Client: The target is a DUF2622 domain-containing protein from Enterobacterales: MARSTFTVRVQLHEADWAQYEKLHAKMEESGYARQVTAESGTTYFLPDGEFSIRSSRQEGEIADEVITIANGVKDNACAVVTKSAGRAIRGLRKA

The starting nanobody, numbered sequentially along the chain, is: EVQLVESGGGVVQPGGSLRLSCVASRITSPIKVMAWYRQTPGNQRDWLATIRLSGSAIYADSVKGRFTVSRDNAKNTVYLQMNSLRPEDTALYYCRDNIEDYWGQGTLVTVSS

The predicted pose of the binder on its target:
């Protein structure tokens, strides 16, 4: 019911740049953000394989969708979905 | 204010087929990402499939090869074609706008001999 912010971490084992770019595209097409906007108005990229989403779903529901996307890019992916109480950002690349 | 209405549920024999529809109304633009879920009493909802605006889709392993999702953007409708139905597919089926978090009220599918 209430929307929460989730941080999603996906790891593709032994993957190259092209496979991570494919992961990023497929996740973004499914509503998972690769960027966050600071209060300053500046937008930053999250680290490779990391995403943000606001949703009313539970962690497990998000994880099931995410792992399916990831395994479609490269077998034996893993994912962690965390309901965030807060996040701090340091050192990210500007978008 | 957005409304999602599922239809097409019913009773079928094992091995049978059904086509579910999810119609979106009170919208200003096509729903970008739509998903299908199902739920049995006392259990969490299970994600089944997600379809993007482009028409590309992903499926949970439990339904891959048996279920196909498609969309008709002119009608603001997403479909779930369910083939080779099994008793374990008996559930209340929901569609969902994955971006704005709108849910339909569900349509019941019963697979029994």
């Amino acid at each position: 019911m209430a929307r929460s912010t989730f941080t999603v971490r996906v790891q593709l084992h032994e993957a190259d740049w092209a496979q991570y770019e494919k992961l990023h595209a497929k996740m973004e097409e499914s509503g998972y953000a690769r960027q966050v906007t600071a209060e300053s108005g500046t937008t930053y990229f999250l680290p490779d394989g990391e995403f943000s989403i606001r949703s009313s779903r539970q962690e497990g529901e998000i994880a099931d969708e995410v792992i399916t996307i990831a395994n479609g890019v490269k077998d034996n992916a893993c994912a962690v979905v965390t309901k965030s109480a807060g996040r701090a950002i340091r050192g990210l690349r500007k978008a | 204010e957005v409304q999602l209405v599922e239809s097409g549920g019913g009773v079928v024999q094992p091995g049978g087929s059904l086509r579910l529809s999810c119609v979106a109304s009170r919208i200003t633009s096509p729903i970008k990402v739509m998903a299908w879920y199902r739920q049995t009493p006392g259990n969490q909802r299970d994600w089944l499939a997600t379809i993007r605006l482009s028409g590309s889709a992903i499926y949970a392993d439990s339904v891959k090869g048996r279920f196909t999702v498609s969309r008709d953007n002119a009608k603001n409708t997403v479909y779930l074609q369910m083939n080779s139905l099994r008793p374990e597919d008996t559930a209340l089926y929901y569609c969902r706008d994955n971006i704005e978090d709108y849910w339909g009220q569900g349509t019941l599918v019963t697979v029994s001999s």

Consultant: All structures and outcomes here are computed predictions of the interface, not measurements.

Client: What does N98D do in the binder's CDR3?

Consultant: N98 hydrogen-bonds to the target's E65. The mutant scores far below the starting design and cannot be placed reliably on the target. Aspartate probably hurts by replacing a hydrogen-bond donor with a negative charge facing another acid.

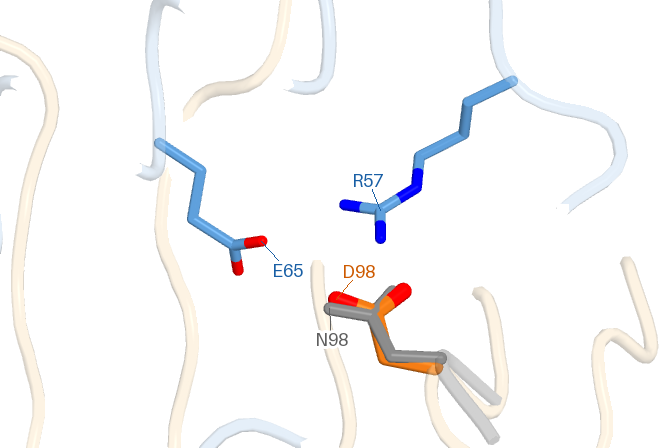
N98D near target R57 and E65, with the old side chain gray, the new one orange and target residues blue. Dashes in these pictures mark polar contacts in a single prediction; some don't hold up in repeat predictions, and the text doesn't count them.

Client: What about R52Q+I99Y?

Consultant: R52, in CDR2, forms a salt bridge with target E29 and a hydrogen bond with S30; the backbone of I99, in CDR3, bonds to target R3. Predicted binding is much weaker, with no dependable docking. Glutamine cannot keep the salt bridge, but either swap could be responsible.

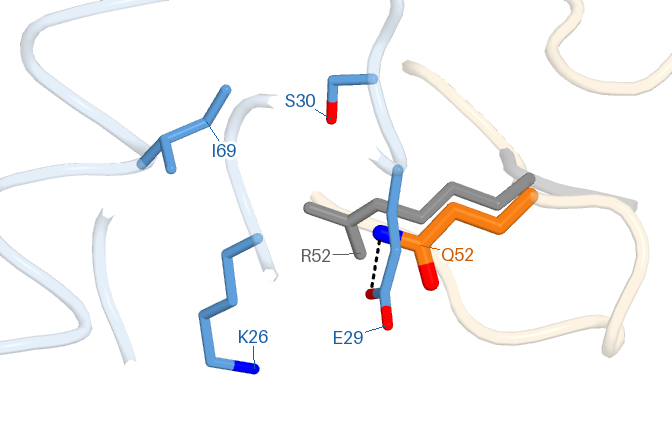
R52Q beside target K26, E29, S30 and I69.

Client: And S56Y, in CDR2?

Consultant: The binder's S56 has no lasting contact with the target. Tyrosine is predicted to be strongly deleterious, leaving the binding position uncertain. Its bulk may fit poorly, though no lost contact explains the result.

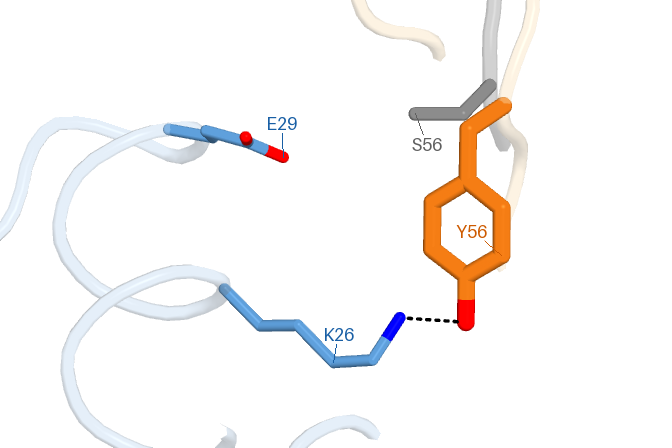
S56Y with target K26 and E29.

Client: How does V33N+I58V fare?

Consultant: V33, in CDR1, rests against target S30, and I58, in CDR2, against target I69. The pair scores far below the start and yields no trustworthy complex. Both swaps reduce nonpolar surface, which may loosen the fit, but their effects cannot be separated.

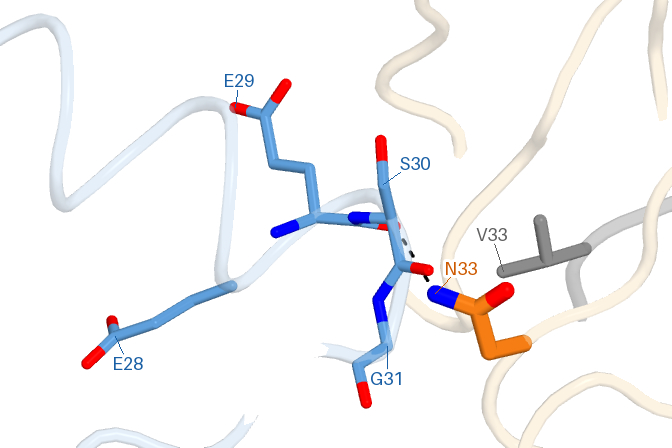
V33N near target E28, E29, S30 and G31.

Client: What happens with R52N+D101Q?

Consultant: R52 pairs with target E29. D101, in CDR3, makes a salt bridge with target R3, lies against S55 and hydrogen-bonds to the backbone and side chain of target S56. The swaps are expected to hurt badly, and the model finds no convincing arrangement. Each removes a charged partner, so either could matter.

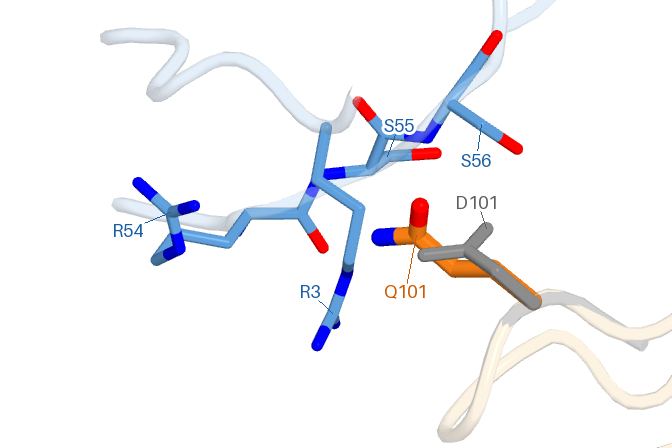
D101Q, laid onto the earlier design's pose, with target R3, R54, S55 and S56.

Client: What if the binder takes S56M?

Consultant: This again replaces the serine that has no steady partner. Predicted binding is far weaker, and the placement is unreliable. As with tyrosine, a large, mostly nonpolar side chain may be unsuited to this charged neighborhood.

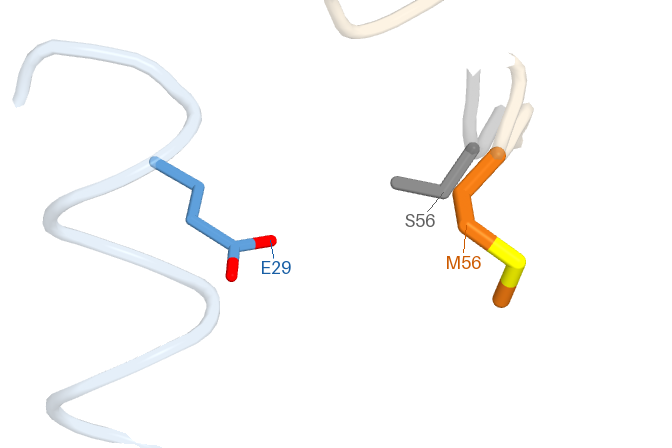
S56M near target E29.

Client: And I58M?

Consultant: I58 leans on I69 in a target helix. The mutant falls far below the start, without a credible docked structure. Methionine is also hydrophobic, so the compact, branched shape of isoleucine may be what counts.

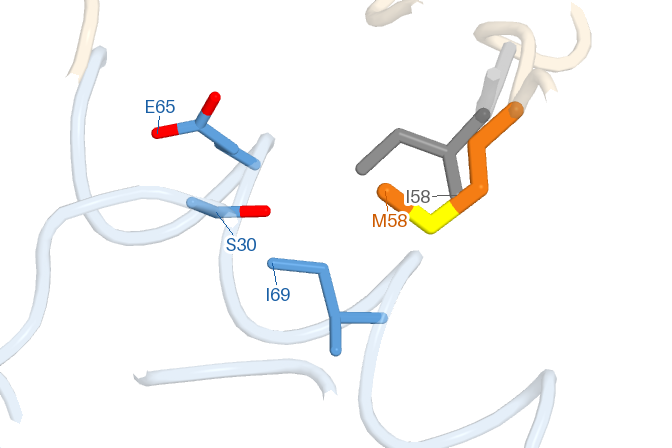
I58M with target S30, E65 and I69.

Client: What does Y59A do next door?

Consultant: Y59, in CDR2, only grazes target T68. The swap is predicted to be beneficial, and this mutant becomes the current lead. Alanine also just brushes T68, but the binder's I58 now rests against that threonine, while I99 loses its backbone bond to target R3. Removing the ring may let CDR2 settle closer to the helix.

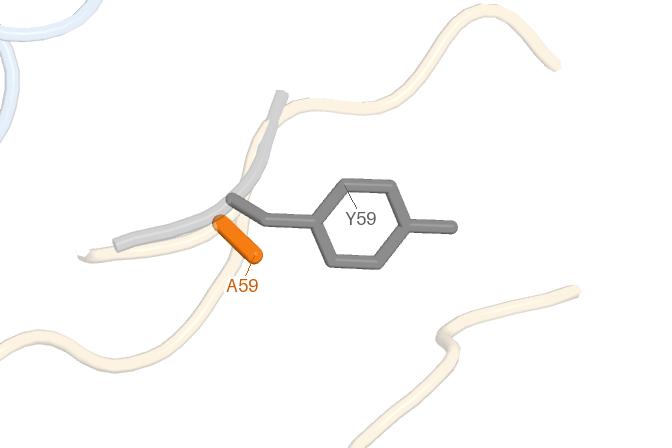
Y59A, with no target residue close enough to be drawn.

Client: Building on that, what about S56D+Y102E?

Consultant: Neither the binder's S56 nor Y102, in CDR3, holds a steady target contact. The mutant scores above the current lead and replaces it. D56 forms a salt bridge with target K26, and E102 with target R3. The binder's N98 gains a hydrogen bond to the S30 backbone, and D101's backbone gains one to R3. Meanwhile, R52 loses its bridge to E29 and sits near the like-charged K26. Matching acids to the target's basic residues plausibly helps, though neither swap can take sole credit.

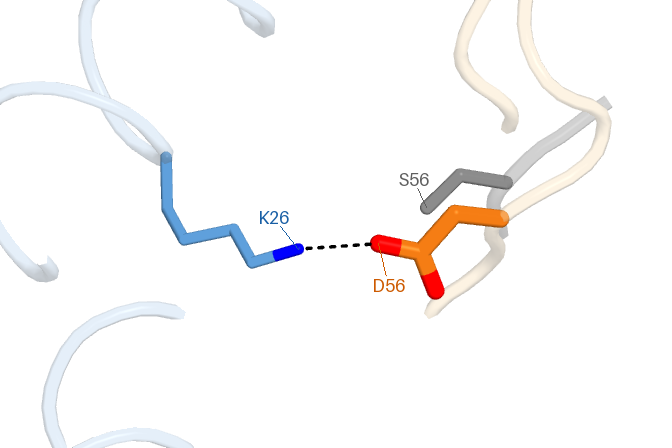
S56D beside target K26.

Client: What follows from D56N?

Consultant: The binder's D56 is paired with target K26. The swap is expected to hurt greatly. Asparagine finds no steady partner, and framework Q44 loses a hydrogen bond to target Q58, although R52 moves away from K26 and recovers its bridge to E29. Since the two side chains are similar in size, the negative charge appears important in this design.

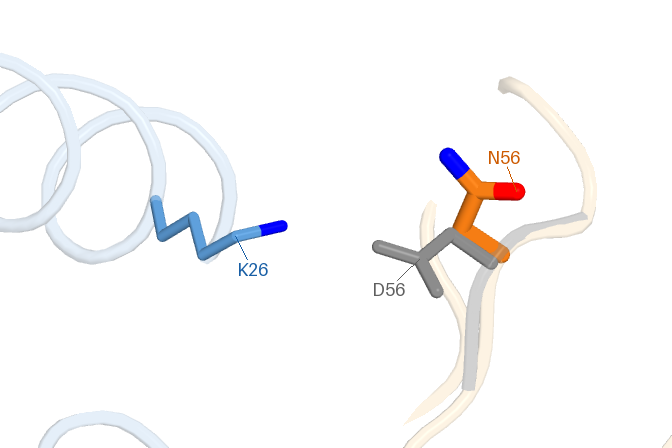
D56N beside target K26.

Client: How about R52Y?

Consultant: R52 now touches target E29 and hydrogen-bonds to S30, with its positive charge close to K26. Predicted binding is stronger, so this becomes the current lead, retaining A59, D56 and E102. Tyrosine lies across K26, E29 and S30 and preserves the S30 bond. Framework Y37 gains contact with target E61, while V33 eases off S30 and D56 loses its K26 bridge. Broader coverage of the helix and relief from charge repulsion probably outweigh those losses.

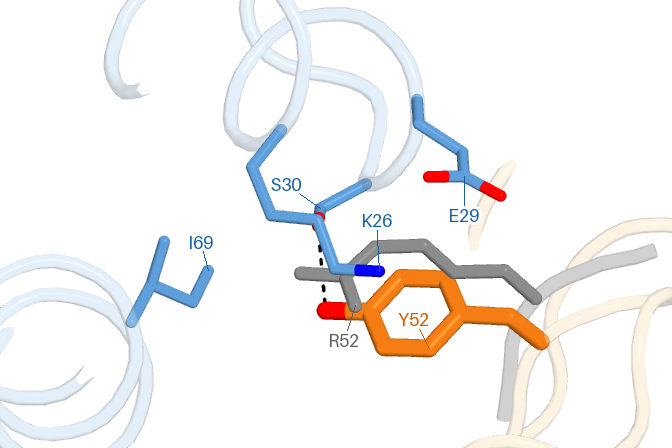
R52Y with target K26, E29, S30 and I69.

Client: What does N98H do?

Consultant: N98 hydrogen-bonds to both target E65 and the backbone of S30. The mutant scores below the current lead. Histidine still bonds to E65 and presses against it, but the S30 link disappears. Asparagine's small amide seems better shaped to join the two sites.

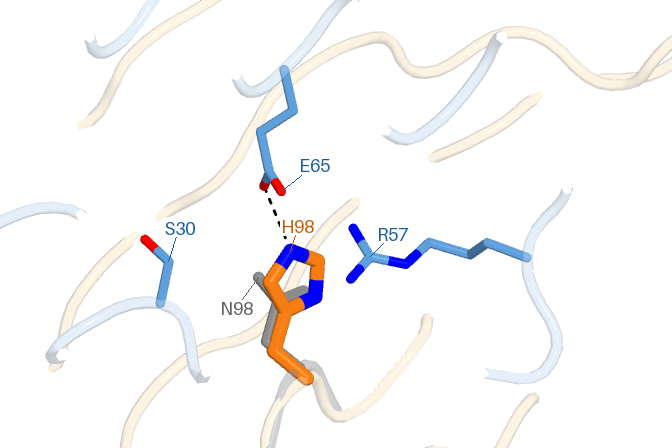
N98H near target S30, R57 and E65.

Client: And Y52K?

Consultant: Y52 covers target K26, E29 and S30. Lysine is predicted to be severely deleterious, and the docking becomes uncertain. It returns a positive charge near K26, presumably without the flat surface that either tyrosine or arginine offers.

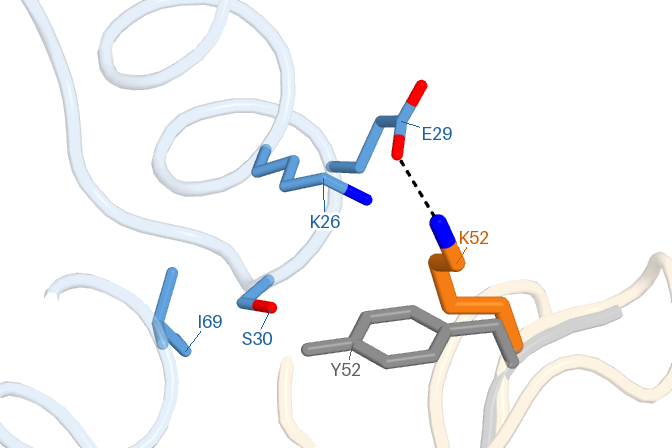
Y52K with target K26, E29, S30 and I69.

Client: What about A59I?

Consultant: A59 makes only glancing contact with target T68. The swap is predicted to be neutral, and the current lead keeps alanine. Isoleucine hardly reaches T68 either, suggesting that this position contributes little directly.

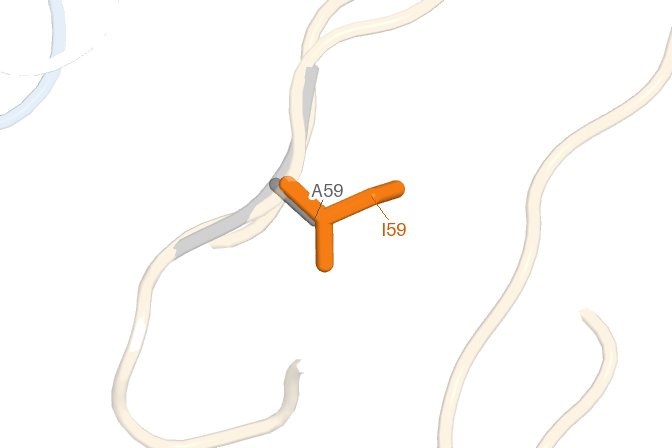
A59I, with no target residue near enough to show.

Client: How does V33L+E102D compare?

Consultant: V33 now only skims target E29 and S30, while E102 bridges to target R3. Predicted binding is weaker. Leucine does rest against S30, but D102 has no stable partner, and the N98 bond to the S30 backbone and D101's backbone bond to R3 both vanish. Aspartate may be too short to reach R3, though leucine could also be shifting the fit.

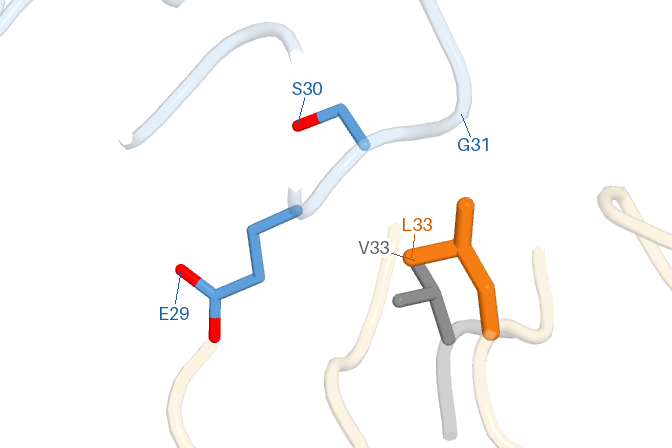
V33L near target E29, S30 and G31.

Client: What happens with N98W?

Consultant: N98 links target S30 and E65. The mutant scores far below the current lead, with no reliable placement. Tryptophan is probably too large for the space between these helices, and it cannot reproduce the amide's bonding geometry.

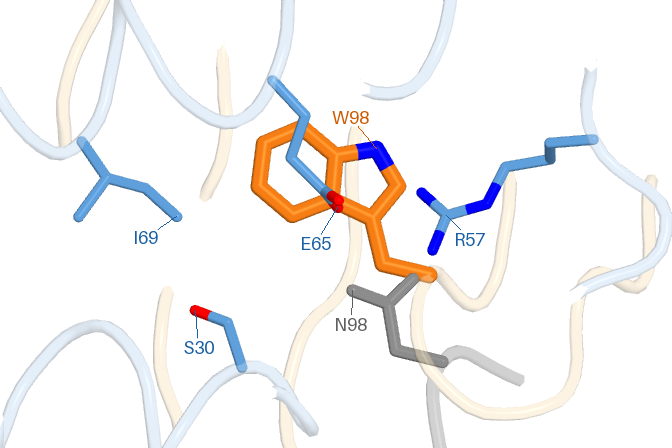
N98W among target S30, R57, E65 and I69.

Client: And R96K+N98P?

Consultant: R96, in CDR3, hydrogen-bonds to target S55 and lies against R57 despite their like charges; N98 bonds to S30 and E65. Together the swaps are expected to hurt substantially. Lysine stays against R57 but bonds to target S56 instead. Proline, with no donor, merely brushes S30 and R57. Losing asparagine's bonds is a likely cause, although lysine's share is unknown.

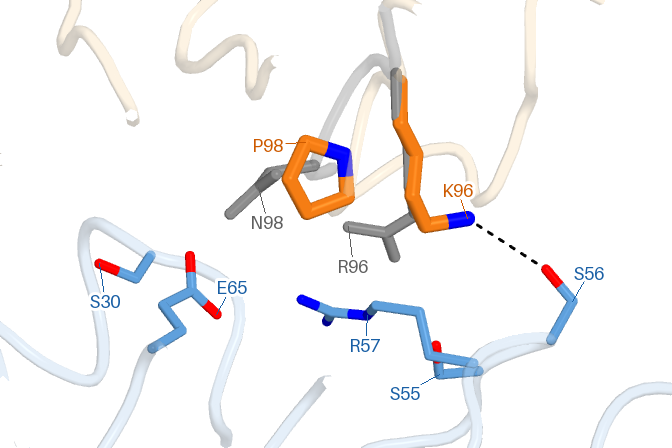
R96K+N98P with target S30, S55, S56, R57 and E65.

Client: What does Y52H do?

Consultant: Y52 spans target K26, E29 and S30, hydrogen-bonding to the serine. With histidine, predicted binding is much weaker. The E29 and S30 contacts survive, including the hydrogen bond, but the K26 contact is gone. The smaller ring apparently covers too little of the helix.

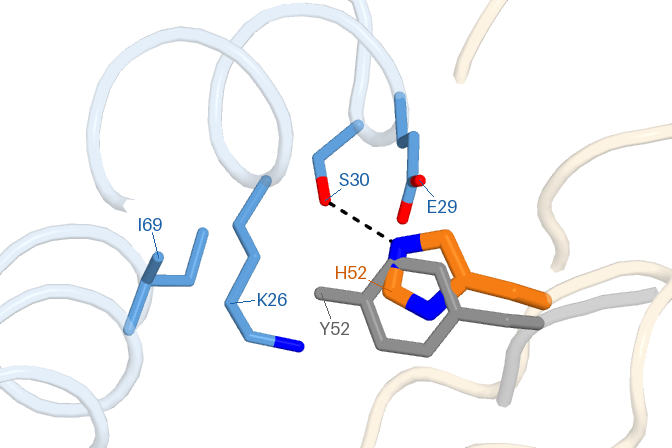
Y52H with target K26, E29, S30 and I69.

Client: What about D101F?

Consultant: D101 engages target R3 through both charge and backbone, touches S55 and hydrogen-bonds to target S56. The swap is predicted to be highly deleterious, and no dependable complex emerges. Phenylalanine probably crowds this polar site while supplying neither the charge nor the side-chain hydrogen bonds.

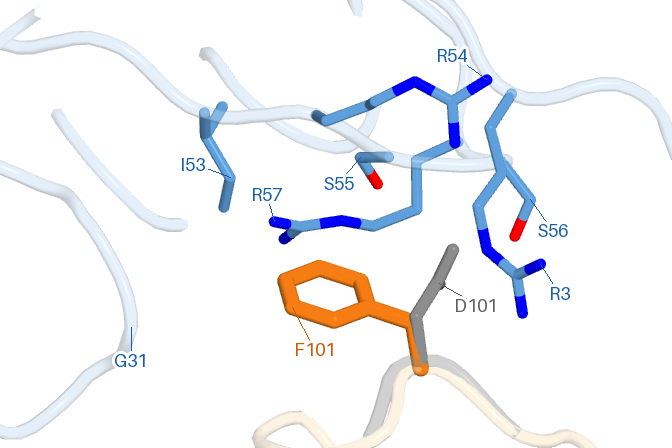
D101F, laid onto the earlier design's pose, with target R3, G31, I53, R54, S55, S56 and R57.

Client: Which design is best overall?

Consultant: The one carrying R52Y+S56D+Y59A+Y102E. It scores far above the start and has a confidently predicted interface. Its sequence is: EVQLVESGGGVVQPGGSLRLSCVASRITSPIKVMAWYRQTPGNQRDWLATIYLSGDAIAADSVKGRFTVSRDNAKNTVYLQMNSLRPEDTALYYCRDNIEDEWGQGTLVTVSS

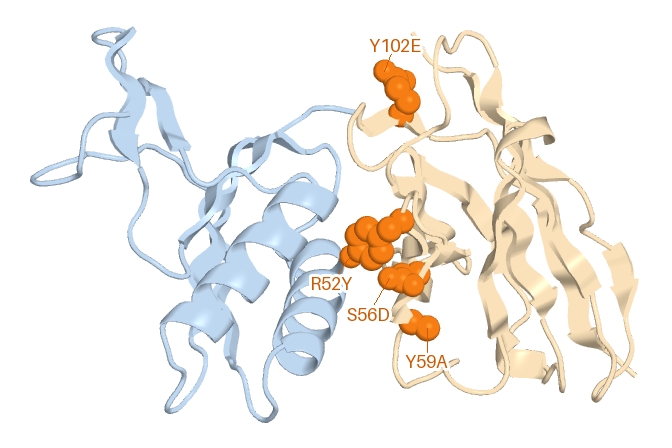
The whole final complex, with the target pale blue, the binder pale orange and side chains that differ from the start as orange spheres.

Client: So what does this target want from a binder?

Consultant: Near the target's R3, the predictions favor acids: D101 for its salt bridge and its hydrogen bonds to target S56, and E102, whose length seems useful. Between target S30 and E65 they favor the small, neutral amide of N98.

Along the helix bearing K26, E29 and S30, tyrosine is the preferred residue at binder position 52, offering a broad ring and a hydrogen bond without a positive charge. Aspartate is favored at binder position 56, although its K26 bridge is absent from the final model. The branched, hydrophobic I58 suits target T68 and I69, while position 59 does about equally well with alanine or isoleucine.

Other binder residues support the modelled interface, though none is swapped alone. R96 bonds to target S55, T50 to E65 and W103 to S56. Y37 rests against target R57 and E61, R45 forms a salt bridge with E61, and W47 covers D64, E65 and T68.

On the binder, the predictions argue against an acid or a ring at 98, lysine or histidine at 52, bulky side chains or asparagine at 56, methionine at 58, and replacing the acid at 101 with a hydrophobic ring.